# A nanobody on the DUF6881 protein of Zooshikella ganghwensis

The surface covered by this nanobody belonged to a DUF6881 domain-containing protein from Zooshikella ganghwensis. It comprised nonpolar side chains from several strands, part of a helix, and loops bearing prolines and acidic residues.

Target sequence: MNYIKARWLHSDKDYPYLIYSEFSEDRYETRKVEVFYNNEYGFASEYKHTAKTRLGLAPIPSIQELQSNPEFEVGILTKEQFENIWITAINQ

Starting nanobody: QVQLVESGGGLVQPGGSLRLSCAASRSLSSIYLFGWYRQAPGKERESVASHTSRGNIDYADSVKGRFTISRDNAKNTVYLQMNSLKPEDTAVYYCTTILLFMSEESWGQGTQVTVSS

Predicted starting complex, target first:
Amino acid sequence: MNYIKARWLHSDKDYPYLIYSEFSEDRYETRKVEVFYNNEYGFASEYKHTAKTRLGLAPIPSIQELQSNPEFEVGILTKEQFENIWITAINQ
Amino acid sequence: QVQLVESGGGLVQPGGSLRLSCAASRSLSSIYLFGWYRQAPGKERESVASHTSRGNIDYADSVKGRFTISRDNAKNTVYLQMNSLKPEDTAVYYCTTILLFMSEESWGQGTQVTVSS
């Protein structure tokens, strides 16, 4: 499993500004946490999700591709860092 | 939300050419895949061409060698060059996109292409 935090630089209030993604070796998301501008958390997994959050349709690009993309500020997470955010999101 | 606006449709004779354009409201750098679909009256919508951010291009067998998909990142615009048009190419053509991290495909409103003698 791989874990990333992406800050998405945009002005659309309907989209999240922070995305925490867990994705497998095939590079498709398995769990996700989104943070919206009102500081609401959304989450998604294969089996459950909040109203506005779903697993993405596209495979996650390489970290180098994401880091070179001007719309995103991307960092690698540990599993523990992701789990802490996940627990926060599901216990809202 | 990505807004997509198609243009360039019209009436053309068999053997003619048209260039469809699709202007995107968001930078193409967040787009993983863009594509063109078409739907003729009474038929199912079908994929025509697709282009991923990694450079993979796919065409329907019925349009290979006649249609070319491309993009202009500076203009946030994607194109479908349609050559050697046939009556069976008559349809409404839709531009579509899939954004990185997002769960749904965005669609334009469509542009009519009519090929008749």

Residues are numbered sequentially along each chain, without an antibody numbering scheme. Initially, the binder's CDR3 lay against the strands and neighboring loops, CDR1 reached target residues including D12 and E71, and CDR2 met target E65. All structures and binding effects were computed, and none was tested by experiment. Each candidate made one replacement in the best design so far and was compared with it.

## The periphery of CDR2 and CDR3

N56I, in CDR2, was predicted to leave affinity essentially unchanged and was not kept. Neither asparagine nor isoleucine made a lasting contact with the target, which probably explains why polarity mattered little here.

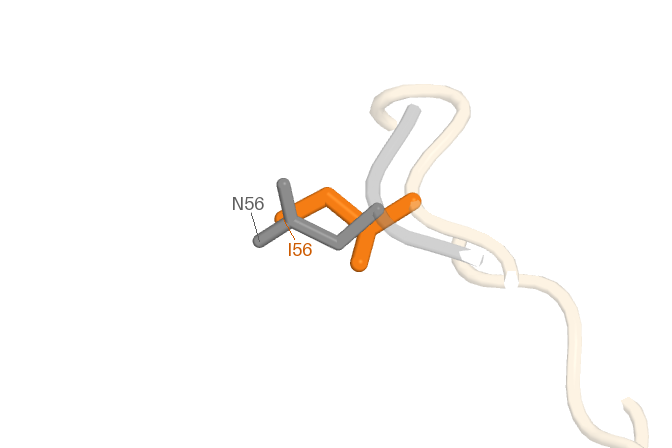
N56I, with no target residue near enough to draw; close-ups show old side chains in gray, new ones in orange and target residues in blue. These views use one predicted model apiece and draw its polar contacts as dashes; the text follows the consensus of the predictions, so the two can differ.

The computed effect of E104Q, in CDR3, was neutral, so glutamate stayed. Both side chains only grazed target L57, suggesting that the negative charge contributed little.

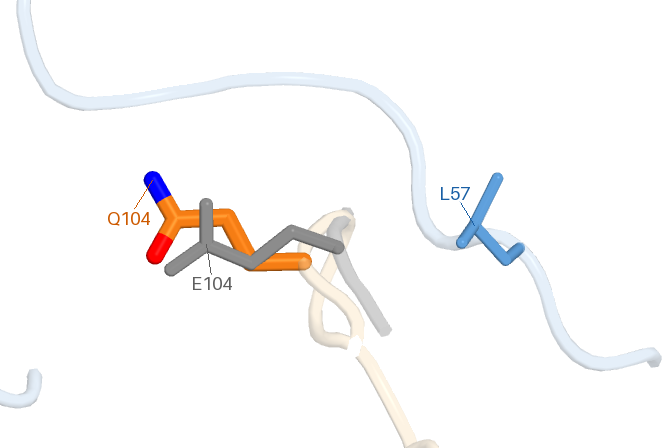
E104Q beside target L57.

The predicted effect of R54G, in CDR2, was stronger binding, and this became the best design so far. The binder's arginine had formed a salt bridge with E65 on the target helix, which glycine scarcely reached. However, binder S53 gained a hydrogen bond to E65 and binder Q1 a backbone hydrogen bond to target Y15, while binder S29 lost its bond to target E71. Exposed salt bridges often repay little of their desolvation cost, and removing this one may have let the loop settle closer.

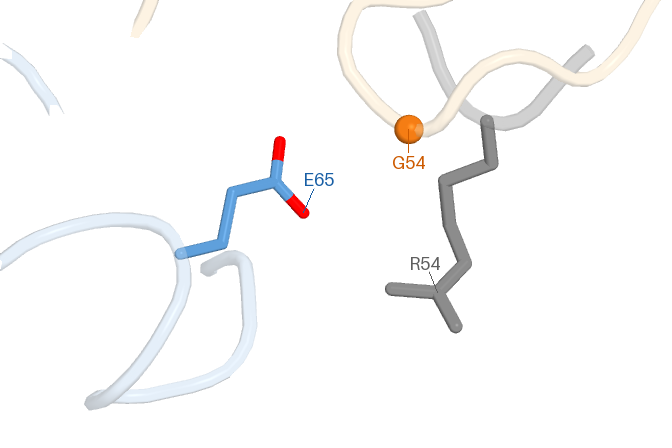
R54G beside target E65.

## CDR3 against the strands

L99V proved unfavorable for predicted binding and was dropped. Leucine had rested on target Y15, whereas the shorter valine lay against target W8. Binder S29 gained a hydrogen bond to target N69, but valine's branching next to the backbone may have suited this site poorly.

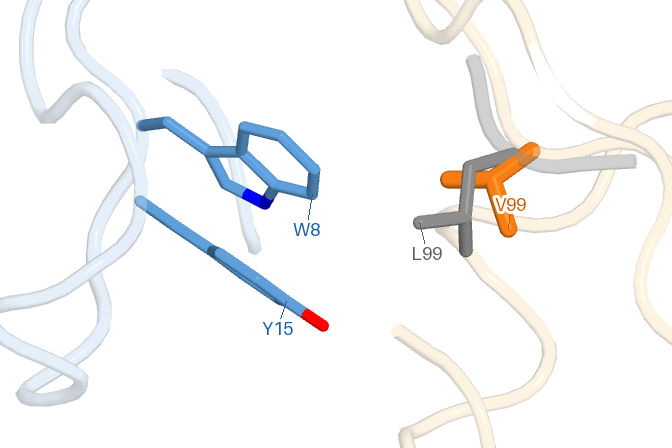
L99V with target W8 and Y15.

F101Y was expected to weaken the complex greatly and was discarded. Phenylalanine had occupied a pocket lined by target I4, A6, I19, I60, L66 and F72, with a backbone hydrogen bond to target K32. Tyrosine yielded no reliable bound arrangement. A close-fitting, nonpolar pocket would plausibly offer its hydroxyl neither room nor a partner.

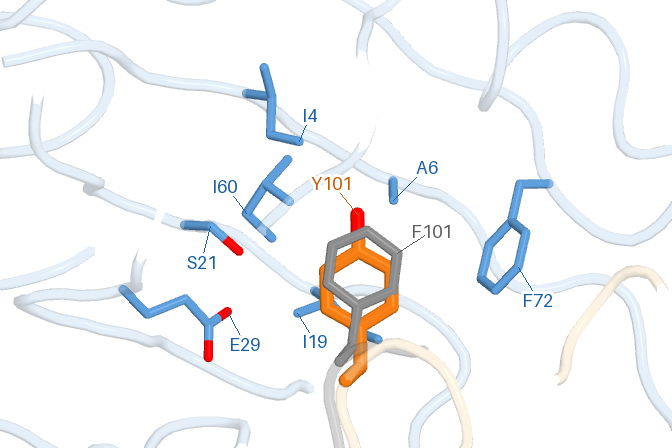
F101Y among target residues including I4, A6, I19, I60 and F72.

M102F sharply lowered predicted affinity, so methionine stayed. It had touched target W8, Y15 and P16. Phenylalanine kept the aromatic contacts and the main-chain hydrogen bond with target L57 but lost P16. Binder R26 also lost a salt bridge to target E71, although binder S29 regained its bond there. A rigid ring probably could not follow contours that flexible methionine could.

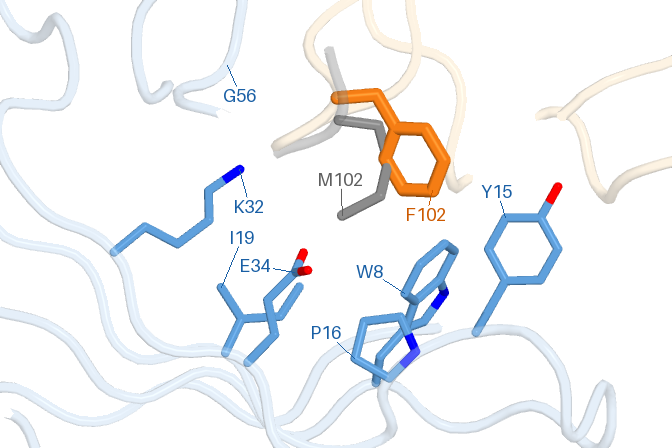
M102F with target residues including W8, Y15 and P16.

## CDR1 and the edge of CDR3

The modeled effect of S27A, in CDR1, was a reduction in binding, and it was set aside. Serine had hydrogen-bonded to target E71, while alanine, lacking a hydroxyl, hardly touched it. Neighboring binder R26 also lost its salt bridge to target D12, suggesting that serine helped position the loop.

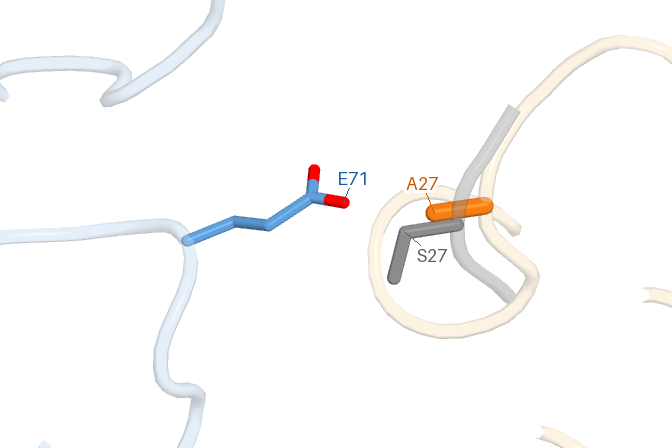
S27A beside target E71.

With E104F, binding was predicted to become much weaker, and the replacement was not adopted. Glutamate had skimmed target L57; phenylalanine only skimmed L57 and Y15, while binder M102 lost contact with that tyrosine. Since glutamine had been tolerated, bulk or lost polarity seemed a likelier cause than lost charge.

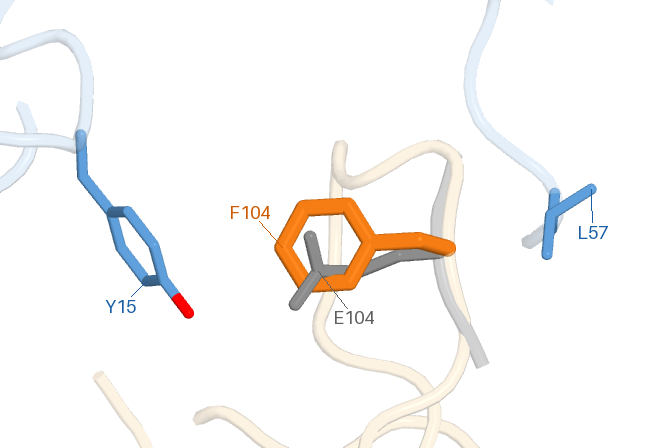
E104F near target Y15 and L57.

S29F, in CDR1, was favorable for predicted binding and joined R54G in the best design so far. Serine had lain against target E71. Phenylalanine instead rested on target P70 and preserved the backbone hydrogen bond to target N69. Aromatic rings pack well on proline, which may have outweighed the lost contacts of binder R26 with target W8 and binder M102 with target Y15.

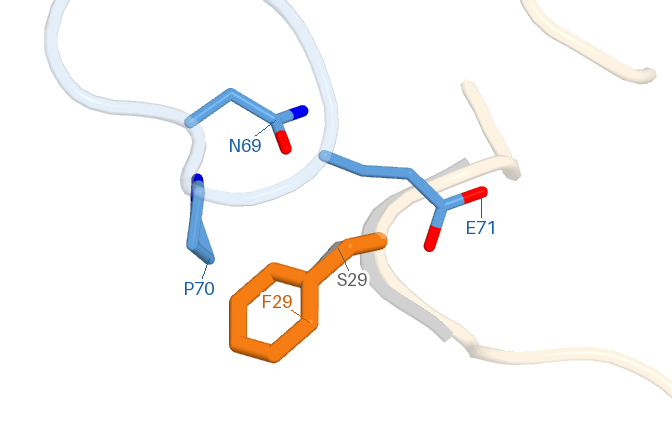
S29F beside target N69, P70 and E71.

S30A was expected to leave the complex about as stable, and serine was retained. Alanine kept the contact with target W8 but gave up a hydrogen bond to target E71, which was apparently dispensable.

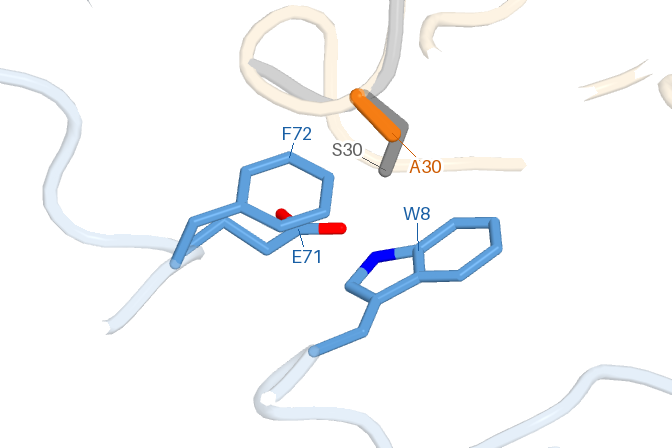
S30A with target W8, E71 and F72.

R26I lowered predicted affinity steeply and was rejected. This CDR1 arginine had bridged the charges of target D12 and E71 while lying on target Y15. Short, uncharged isoleucine maintained none of these interactions, and renewed contact between binder M102 and Y15 evidently did not compensate.

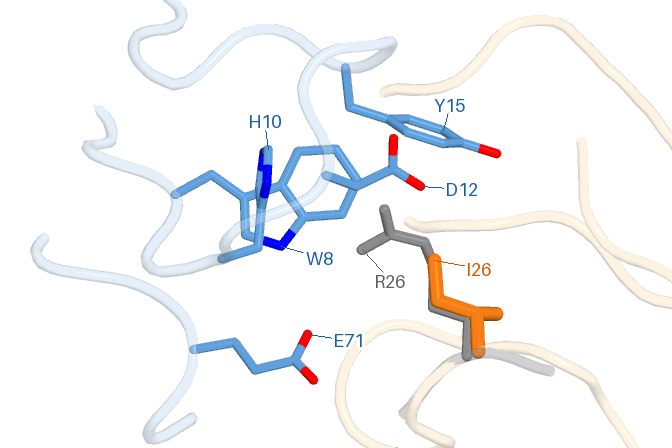
R26I with target residues including D12, Y15 and E71.

The computed effect of R26P was also a large reduction in binding, so arginine remained. Proline likewise held no persistent target contact. Binder S30 gained a backbone hydrogen bond to target E71 and packing on target F72, and binder M102 reached target Y15. Together, the replacements at position 26 pointed to a need for arginine's charge and reach.

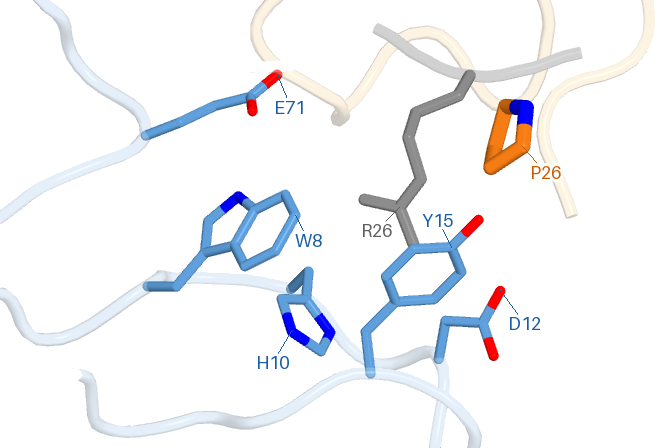
R26P with target residues including D12, Y15 and E71.

## The central pocket and its rim

The expected effect of F101S was far weaker binding, and it was not carried forward. As with tyrosine, the contacts of phenylalanine gave way to a complex that could not be modeled with confidence. Small, polar serine would presumably leave the target's nonpolar pocket largely empty.

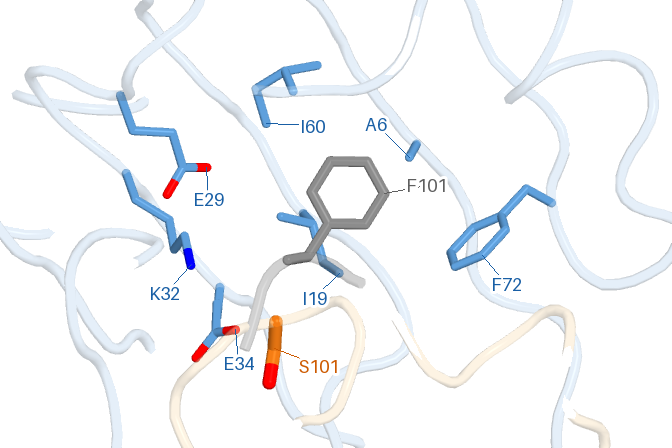
F101S among target residues including A6, I19, I60 and F72.

S27I was strongly unfavorable for predicted binding and was dropped. Like alanine, isoleucine lost the hydrogen bond to target E71, and its bulk may have added a penalty. Binder Q1 also lost its backbone bond to target Y15, although binder S30 and M102 gained packing on target F72 and Y15, respectively.

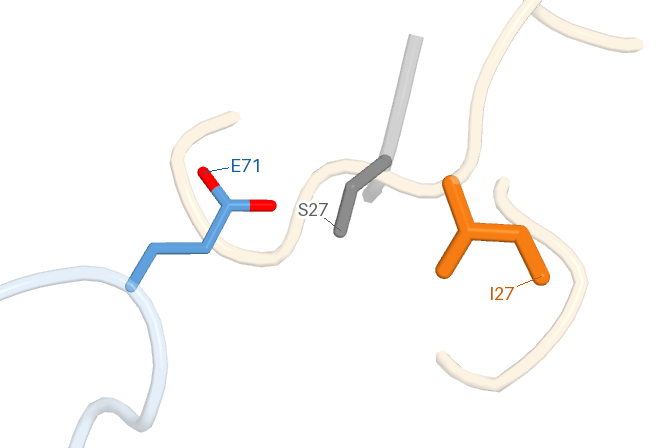
S27I beside target E71.

L100V, in CDR3, was expected to weaken the complex substantially, so leucine stayed. Both residues lay against target P61 and F72, and the contacts therefore did not explain the loss. Valine may simply have filled the space less snugly.

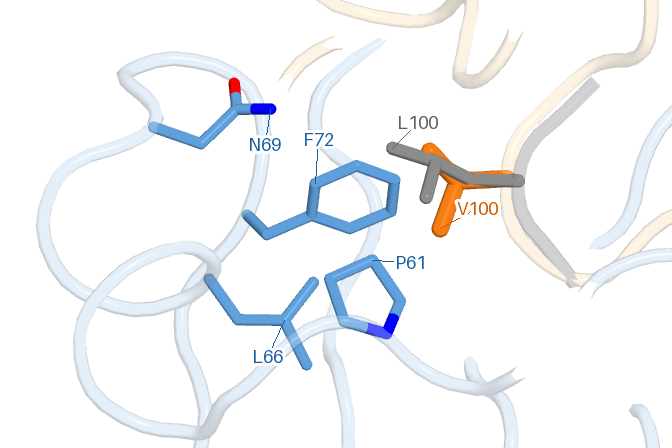
L100V with target P61, L66, N69 and F72.

L99I lowered predicted affinity and was not kept. Isoleucine preserved leucine's contact with target Y15 and added target W8, while binder S30 switched to a backbone hydrogen bond with target E71. Lost packing could not account for this result. Isoleucine and valine both branch next to the backbone, so shape was a plausible common cause.

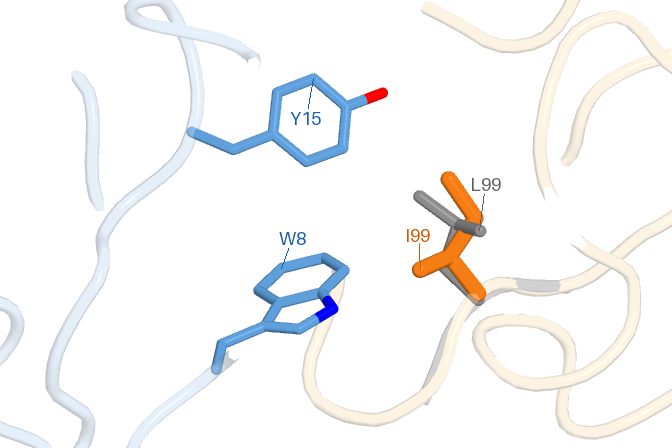
L99I with target W8 and Y15.

The modeled effect of S30N was a marked reduction in binding, and it was discarded. Asparagine still touched target W8 and added F72, but lost serine's hydrogen bond to target E71. Binder G54 also lost a backbone hydrogen bond to target E65. Because alanine had done without the E71 bond, crowding was the likelier explanation.

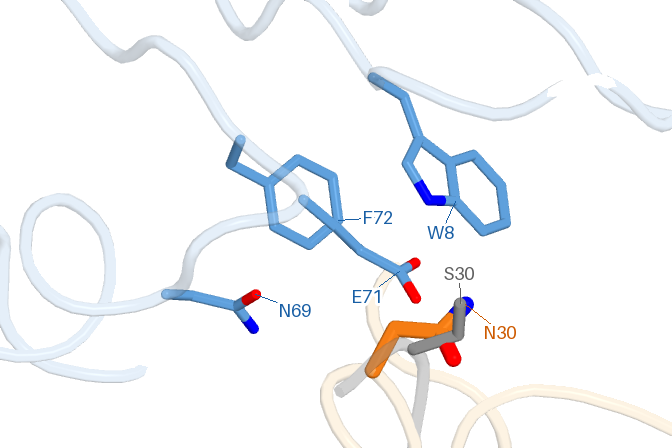
S30N with target W8, N69, E71 and F72.

With Y32S, in CDR1, binding was predicted to be much weaker, so tyrosine remained. Its ring had covered target A58, P59 and P61, whereas serine only brushed A58. Binder S30 lost its hydrogen bond to target E71, and binder M102 gained contact with target Y15. The proline-rich loop appeared to need a broad side chain against it.

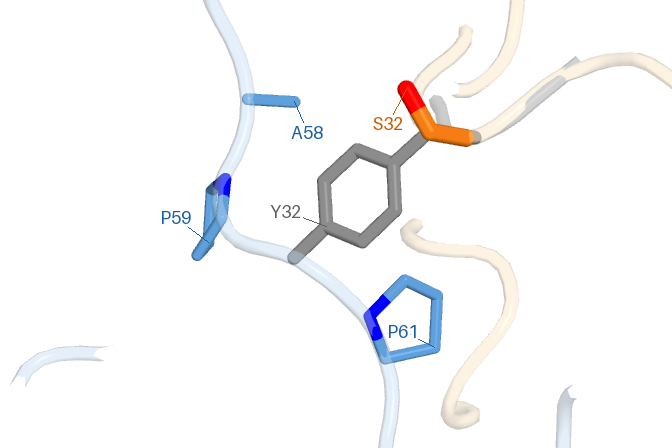
Y32S beside target A58, P59 and P61.

M102H was highly unfavorable for predicted binding and was set aside. Histidine kept target W8 and the main-chain bond with target L57 but traded target P16 for Y15, while binder S30 lost its bond to target E71. Both rings tried here lost P16, consistent with a site suited to a slender, flexible chain.

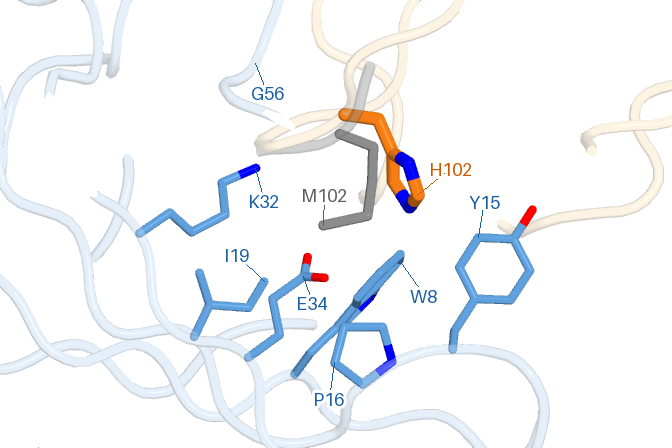
M102H with target residues including W8, Y15 and P16.

## The assembled interface

The best design overall was R54G+S29F, with a confidently modeled interface and much stronger predicted binding than the starting nanobody.

Final nanobody: QVQLVESGGGLVQPGGSLRLSCAASRSLFSIYLFGWYRQAPGKERESVASHTSGGNIDYADSVKGRFTISRDNAKNTVYLQMNSLKPEDTAVYYCTTILLFMSEESWGQGTQVTVSS

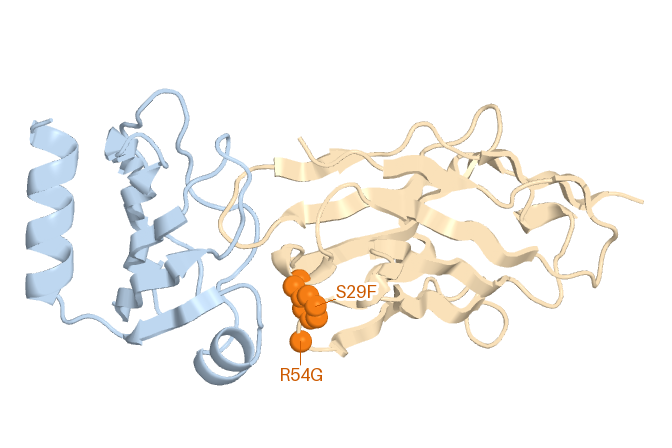
The final complex, with the target in pale blue, the binder in pale orange and the changed side chains as orange spheres.

The predictions favored a nonpolar CDR3 core of closely matched shape: binder F101 in the pocket, leucines at 99 and 100, and flexible M102 against target W8 and P16. In CDR1, they favored the long, positive R26 between target D12 and E71, the hydroxyl of S27 toward E71, a small residue at 30, and aromatic F29 and Y32 on the target's prolines. In CDR2, they preferred glycine to arginine at binder position 54, with S53 bonding to target E65. Binder position 56 tolerated isoleucine, and 104 tolerated glutamine.

The changes they disfavored were hydroxyl-bearing residues at 101, branching next to the backbone at 99 or 100, rings at 102 or 104, extra bulk at 30, a small side chain at 32, and loss of the polar groups at 26 and 27.